# A nanobody against a bacterial PIN domain-containing protein

The starting design was a 116-residue nanobody lying across helices and an adjoining loop of a bacterial PIN domain-containing protein.

Starting nanobody: QLQLVESGGGLVQAGGSLRLSCTASGSATWLGWFRQGPGKEREFVAVISVSSGNTYYVDSVKGRFTISRDNAKNTLYLQMNSLKSEDTAVYYCAAFVFDGPISEYWGKGTRVTVSS

Target: MRVVLDTNILVAASRSNKGASYRLLQLIPDKRFQICLSMPLYLEYLDVLARVEHQLTGVSEQQVVGTVRYLTSQAHLQEIYFHWRPFLPDSEDDMILELTVAAQATRIITFNLKDFRGVEQFGIVAVKPRDFLVEIGEIK

Folding the sequences together gives this model.
Amino acid sequence: MRVVLDTNILVAASRSNKGASYRLLQLIPDKRFQICLSMPLYLEYLDVLARVEHQLTGVSEQQVVGTVRYLTSQAHLQEIYFHWRPFLPDSEDDMILELTVAAQATRIITFNLKDFRGVEQFGIVAVKPRDFLVEIGEIK
Amino acid sequence: QLQLVESGGGLVQAGGSLRLSCTASGSATWLGWFRQGPGKEREFVAVISVSSGNTYYVDSVKGRFTISRDNAKNTLYLQMNSLKSEDTAVYYCAAFVFDGPISEYWGKGTRVTVSS
Repeated sequence: MRVVLDTNILVAASRSNKGASYRLLQLIPDKRFQICLSMPLYLEYLDVLARVEHQLTGVSEQQVVGTVRYLTSQAHLQEIYFHWRPFLPDSEDDMILELTVAAQATRIITFNLKDFRGVEQFGIVAVKPRDFLVEIGEIK
Repeated sequence: QLQLVESGGGLVQAGGSLRLSCTASGSATWLGWFRQGPGKEREFVAVISVSSGNTYYVDSVKGRFTISRDNAKNTLYLQMNSLKSEDTAVYYCAAFVFDGPISEYWGKGTRVTVSS
């Protein structure tokens, strides 16, 4: 199953090792799902994590870059061959939807379900990380 | 190894224009421009897909900067119009190759200074 992670999942996982977001990232090598990345989303991951690094002690730029490089080594790297017209109110959310459509992924994992209203017309379901872990049988 | 050489930096007055160039020694999946201002972290400016020509910009440069590519010369451009003092930075050319992980290649940078 191919999925796309909203950037707020990475933020939550950086702030706590006890939540569903952190557990989800630890499961990537398990291969029950595969994360997808495009070049714009990869750049957003780097930017967001660099900002979190400045807010947290003990996290270096090298660790942030190392984390993103690990994720990209596990990801389906998707090139987008079509011109995406804006569909969602926020251009960053449209970047995520564009990738999800291009990669034929079926899930967007996010805390902000309302930001992805209407994606069902593309055969895509927006889900919170805990609900996704339940769906794949990791937790009850 | 992919090598990148930037040129076209310089001193320009606010409201002016400048065009940066970057020659690449090989093939990439995406080419882009990044910048690092005084005392700031390096930030994304623009990227272009080699295969599709799709472009993405940071919001602060939309409508003022245009990324483009000459396929025949394997050359990347950044046309910078309506320059502001906050555009003062070292500008870096970057290449990204999708070959399993993402491989990143960076130029040495070219300095742009926007004076009032």

All structures and binding outcomes here were computed, with no experiment behind them. Numbering is sequential along each chain, not by antibody convention.

The binder's W30, F44, V47, F96, F98 and I102 covered a hydrophobic patch formed by target M39, P40, Y42, L43 and L77. Beside it, binder W30, S49 and S51 hydrogen-bonded to target E79.

## Round 1: S49->N

The predicted effect of S49->N on affinity was severely detrimental. Serine had hydrogen-bonded to target E79, whereas the variant could not be placed reliably. Perhaps the longer amide did not fit beside that carboxylate.

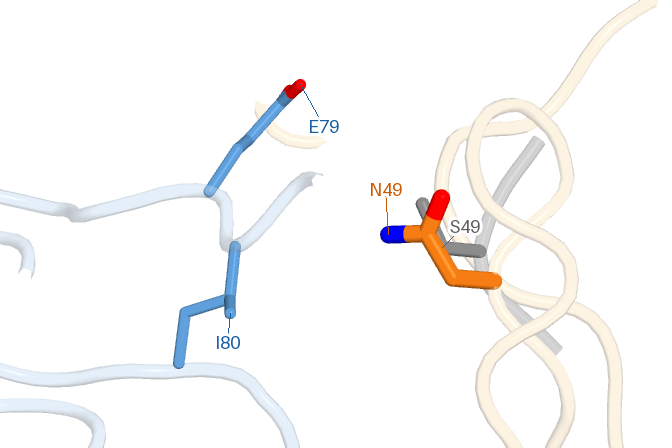
S49->N near target E79 and I80, with the old side chain gray, the new one orange and target residues blue. These views use one predicted model apiece and draw its polar contacts as dashes; the description keeps to bonds found in a majority of the models.

## Round 2: Y56->M + F98->L + I102->Q

With Y56->M + F98->L + I102->Q, modelled binding weakened sharply. Binder Y56 had contacted target P40 and E98, while F98 and I102 had covered target M39, Y42, T72 and L77. No dependable pose emerged. Polar glutamine on a hydrophobic patch was one suspect, but the changes could not be separated.

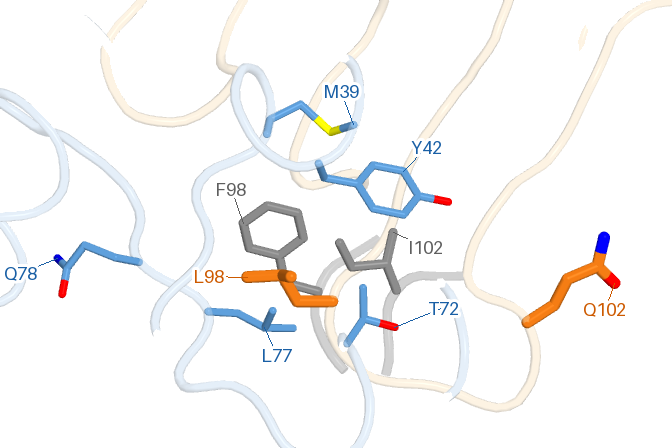
F98->L and I102->Q, overlaid on the earlier pose, near target M39, Y42, T72 and L77.

## Round 3: S52->T + N54->F + G100->K

With S52->T + N54->F + G100->K applied, binding was predicted to be enhanced, and this became the baseline. Glycine had offered little contact, but lysine lay against target S73 and L77 and hydrogen-bonded to the backbone of S73 and A75. Threonine stayed on target Y81 and phenylalanine spread over I80 through H83, both giving up backbone hydrogen bonds. Elsewhere, binder K62 gained a bond to target S91, and binder S49 lost its bond to E79. No single change could take the credit.

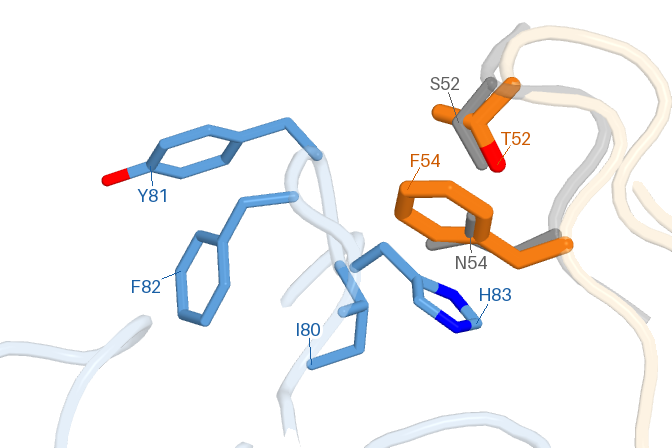
N54->F and S52->T beside target I80, Y81, F82 and H83.

## Round 4: F98->M + D99->R + I102->M

Against the baseline, computed binding for F98->M + D99->R + I102->M was judged about equivalent, and the changes were not kept. The methionines preserved most of the old packing, on target S38, M39, L77, Y42 and T72, suggesting that flexible hydrophobic side chains could substitute here. Arginine, like aspartate, only grazed target L77.

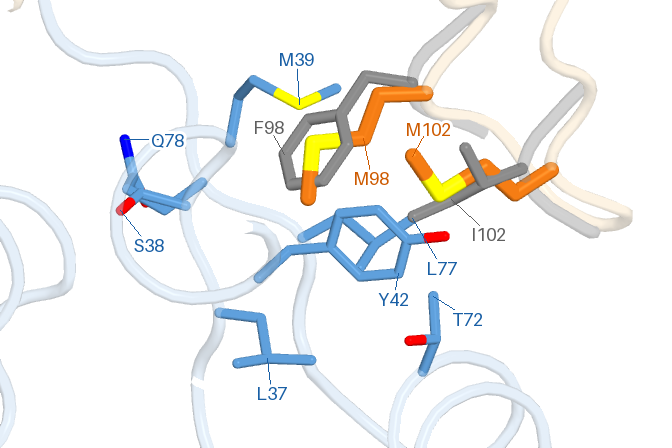
F98->M and I102->M near target S38, M39, Y42, T72 and L77.

## Round 5: F54->N

The F54->N reversion gave a gain in predicted affinity and was kept. It traded packing along target I80 through H83 for a hydrogen bond to the F82 backbone, which suggested that this stretch preferred a polar partner. The baseline now differed from the start only by S52->T + G100->K.

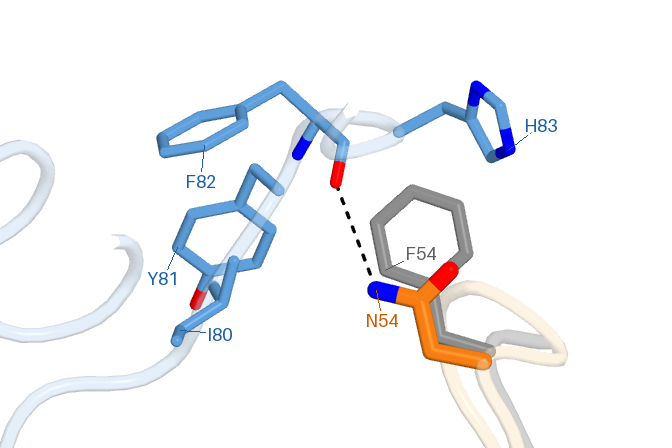
F54->N alongside target I80 through H83.

## Round 6: K100->F

The expected effect of K100->F on affinity was detrimental, so lysine stayed. The ring rested on target T72 and S73 but could not replace lysine's hydrogen bonds to the S73 and A75 backbone. Those carbonyls probably favored a donor over extra hydrophobic surface.

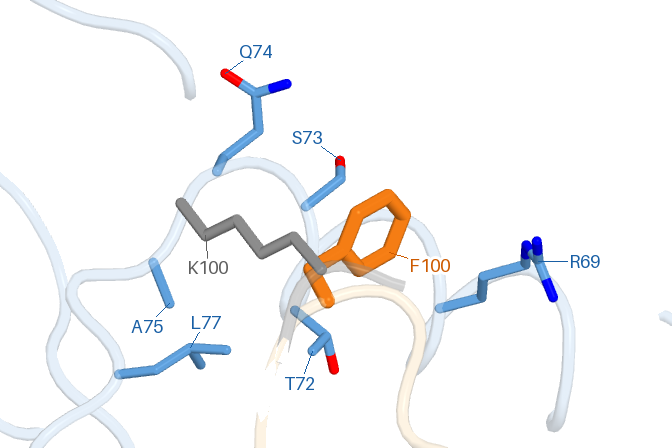
K100->F near target T72, S73, A75 and L77.

## Round 7: V47->P + T52->I + E104->V

With V47->P + T52->I + E104->V, predicted binding weakened, and the baseline stood. Proline and isoleucine retained the contacts with target L43 and Y81, but valine lost glutamate's hydrogen bond to target Y42. Binder K62 also let go of target S91. Either loss, or proline straining a framework strand, could have contributed.

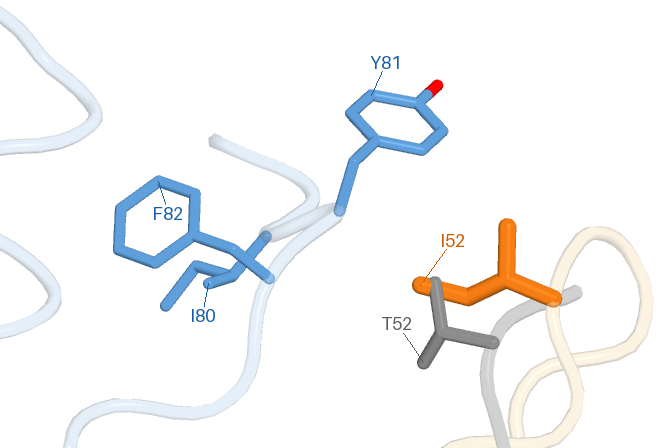
T52->I beside target I80, Y81 and F82.

## Round 8: I102->W

With I102->W applied, modelled binding was greatly reduced, and the change was dropped. Tryptophan added target M39 and L77 to isoleucine's contacts with Y42 and T72, and binder E104 gained a salt bridge to target R69. However, binder N54 and Y56 lost their hydrogen bonds to target F82 and E98. The bulky ring may have shifted the nanobody, loosening the far edge.

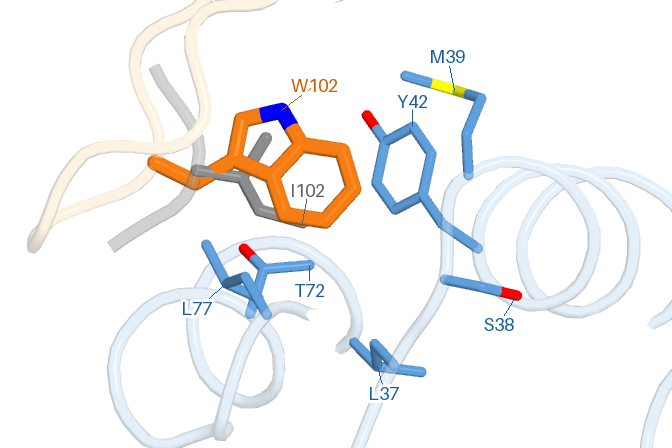
I102->W near target M39, Y42, T72 and L77, with the old binder overlaid on the new pose.

## Round 9: D99->T

Computed binding for D99->T was judged better than the baseline's, and the change was carried forward. Both side chains merely brushed target L77, so direct contacts did not explain it. The binder's loop may have settled differently: F96 and P101 picked up target Y42 and R69. Binder N54 also moved its hydrogen bond from the target backbone at F82 to I80.

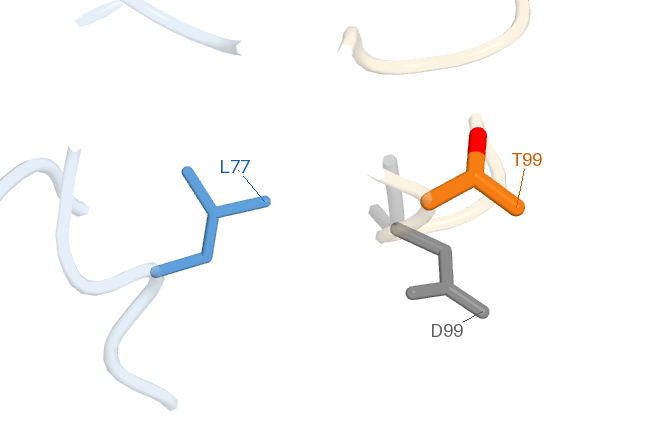
D99->T next to target L77.

## Round 10: K100->R

Variant K100->R showed a large loss in predicted affinity and was discarded. Lysine had touched target S73 and bonded to the A75 backbone; arginine bonded to the backbone of T72, S73 and A75. Yet binder P101 left target R69 and S73, and binder I102 lost its backbone bond to T72. Accommodating the broad guanidinium group apparently came at its neighbors' expense.

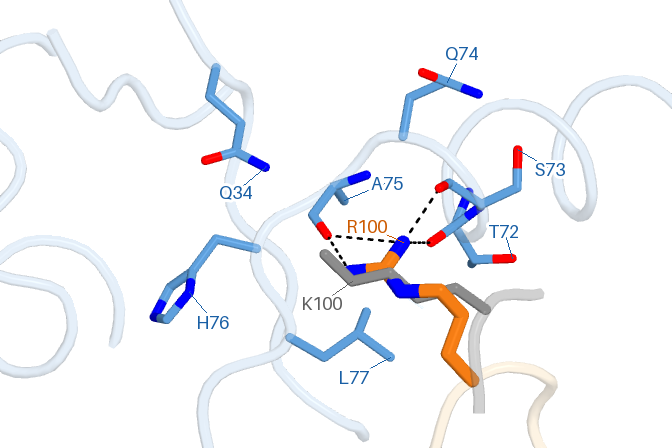
K100->R near target T72, S73 and A75.

## Round 11: W30->F

Essentially no effect on affinity was predicted for W30->F, and tryptophan stayed. Phenylalanine still lay against target M39 and E79 but lacked the indole's hydrogen bond to E79. Aromatic packing seemed to matter more here than that bond.

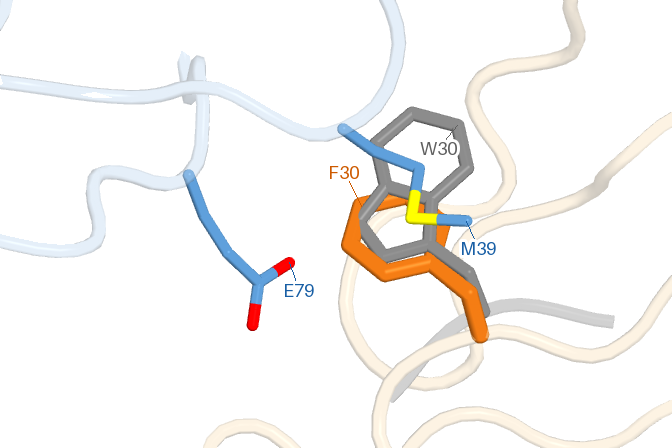
W30->F beside target M39 and E79.

## Round 12: W30->F + S49->T + N54->F

With W30->F + S49->T + N54->F, computed binding weakened drastically, leaving the baseline in place. Binder position 30 kept target M39 but lost E79, which neither serine nor threonine at 49 engaged much. Phenylalanine at 54 replaced the bond to the target I80 backbone with packing. W30->F alone had been neutral, so suspicion fell on the other changes or the combination.

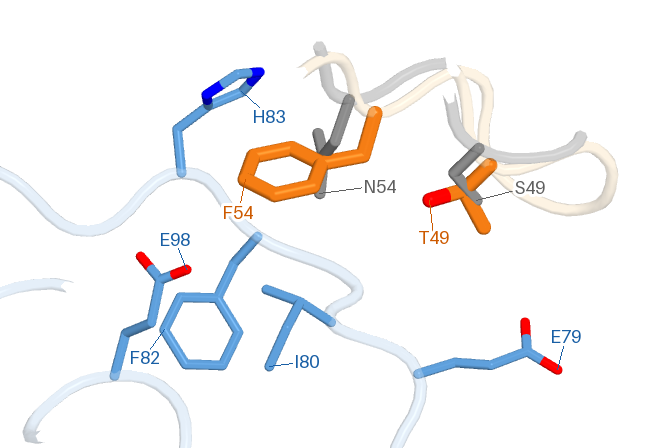
N54->F and S49->T near target E79, I80, F82 and H83.

## Round 13: T52->S + N54->S + K100->N

With T52->S + N54->S + K100->N applied, expected binding was reduced, and none was kept. Serine 52 retained target Y81 and added a backbone bond to H83, but serine 54 lost the bond to target I80. Asparagine 100 bonded to the target backbone at S73 instead of A75. Shorter reach at binder positions 54 and 100 was a plausible cause.

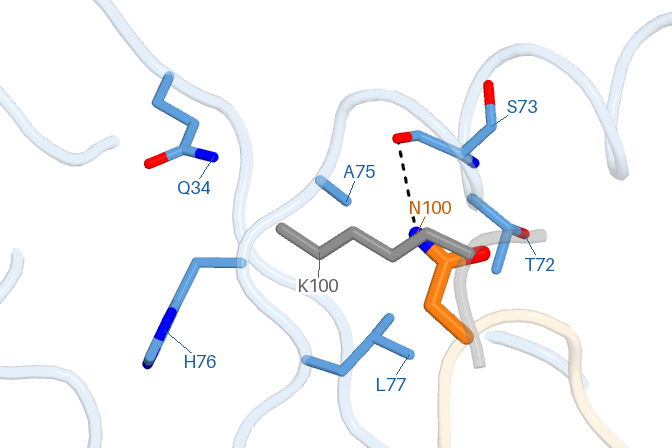
K100->N near target T72, S73 and A75.

## Round 14: Y56->L

The modelled binding of Y56->L was judged better, making it the baseline. Leucine stayed on target P40 while giving up tyrosine's hydrogen bond to target E98. A compact hydrophobic side chain may have suited the proline ring, though no new contact accounted for the gain.

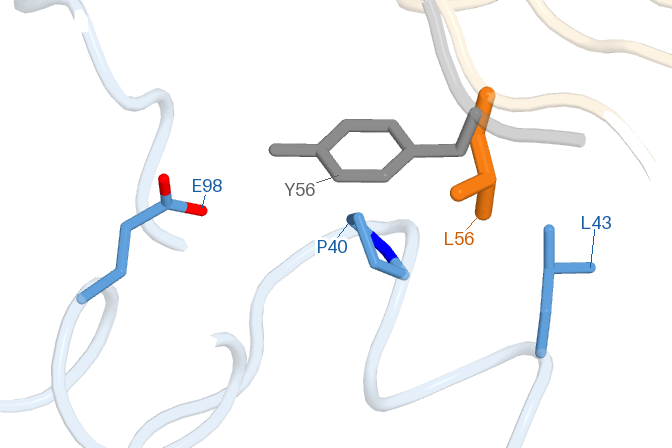
Y56->L near target P40, L43 and E98.

## Round 15: F98->K

Variant F98->K suffered a steep loss in predicted affinity and was set aside. Phenylalanine had covered target M39, L77 and E79; with lysine, the binding mode became uncertain. Placing a charge against methionine and leucine was probably too costly, even with E79 nearby.

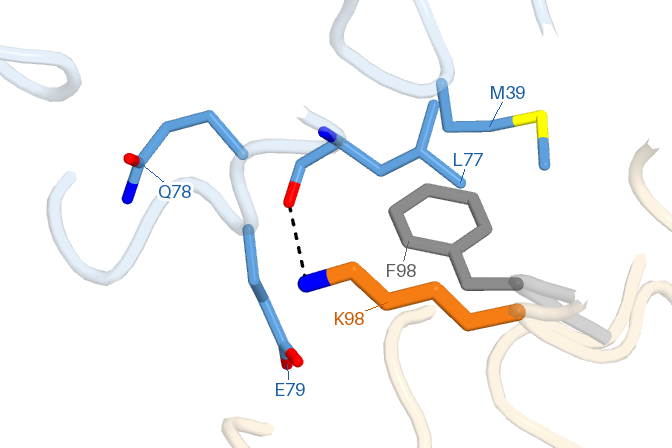
F98->K near target M39, L77 and E79.

## The final design: S52->T + Y56->L + D99->T + G100->K

The best design came from round 14. It was predicted to bind far better than the start, with a confidently modelled interface.

Final nanobody: QLQLVESGGGLVQAGGSLRLSCTASGSATWLGWFRQGPGKEREFVAVISVSTGNTLYVDSVKGRFTISRDNAKNTLYLQMNSLKSEDTAVYYCAAFVFTKPISEYWGKGTRVTVSS

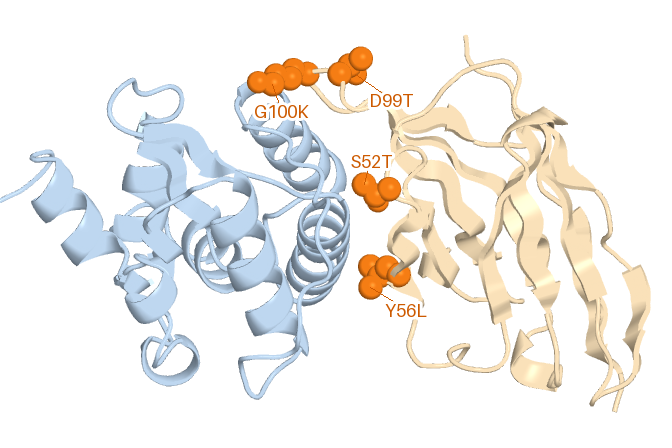
The final complex, with the target pale blue, the binder pale orange and side chains that differ from the start as orange spheres.

## What the predictions favored

The predictions favored hydrophobic cover for target M39, P40, Y42, L43 and L77. On the binder, that meant an aromatic at 30, leucine at 56, phenylalanine at 98 and isoleucine at 102, alongside the unchanged F44, V47 and F96. Methionines at 98 and 102 appeared tolerable.

Around this patch, they favored well-fitted polar side chains on the binder: serines at 49 and 51 for target E79, asparagine at 54 and lysine at 100 for the target backbone, and possibly glutamate at 104 for target Y42. Threonine helped at binder position 99, apparently indirectly, while its contribution at 52 was never isolated.

The predictions argued against asparagine at binder position 49, phenylalanine at 54, lysine at 98, phenylalanine or arginine at 100, and tryptophan at 102. Extra contacts from a larger side chain seemed a poor trade when they unseated the rest of the interface.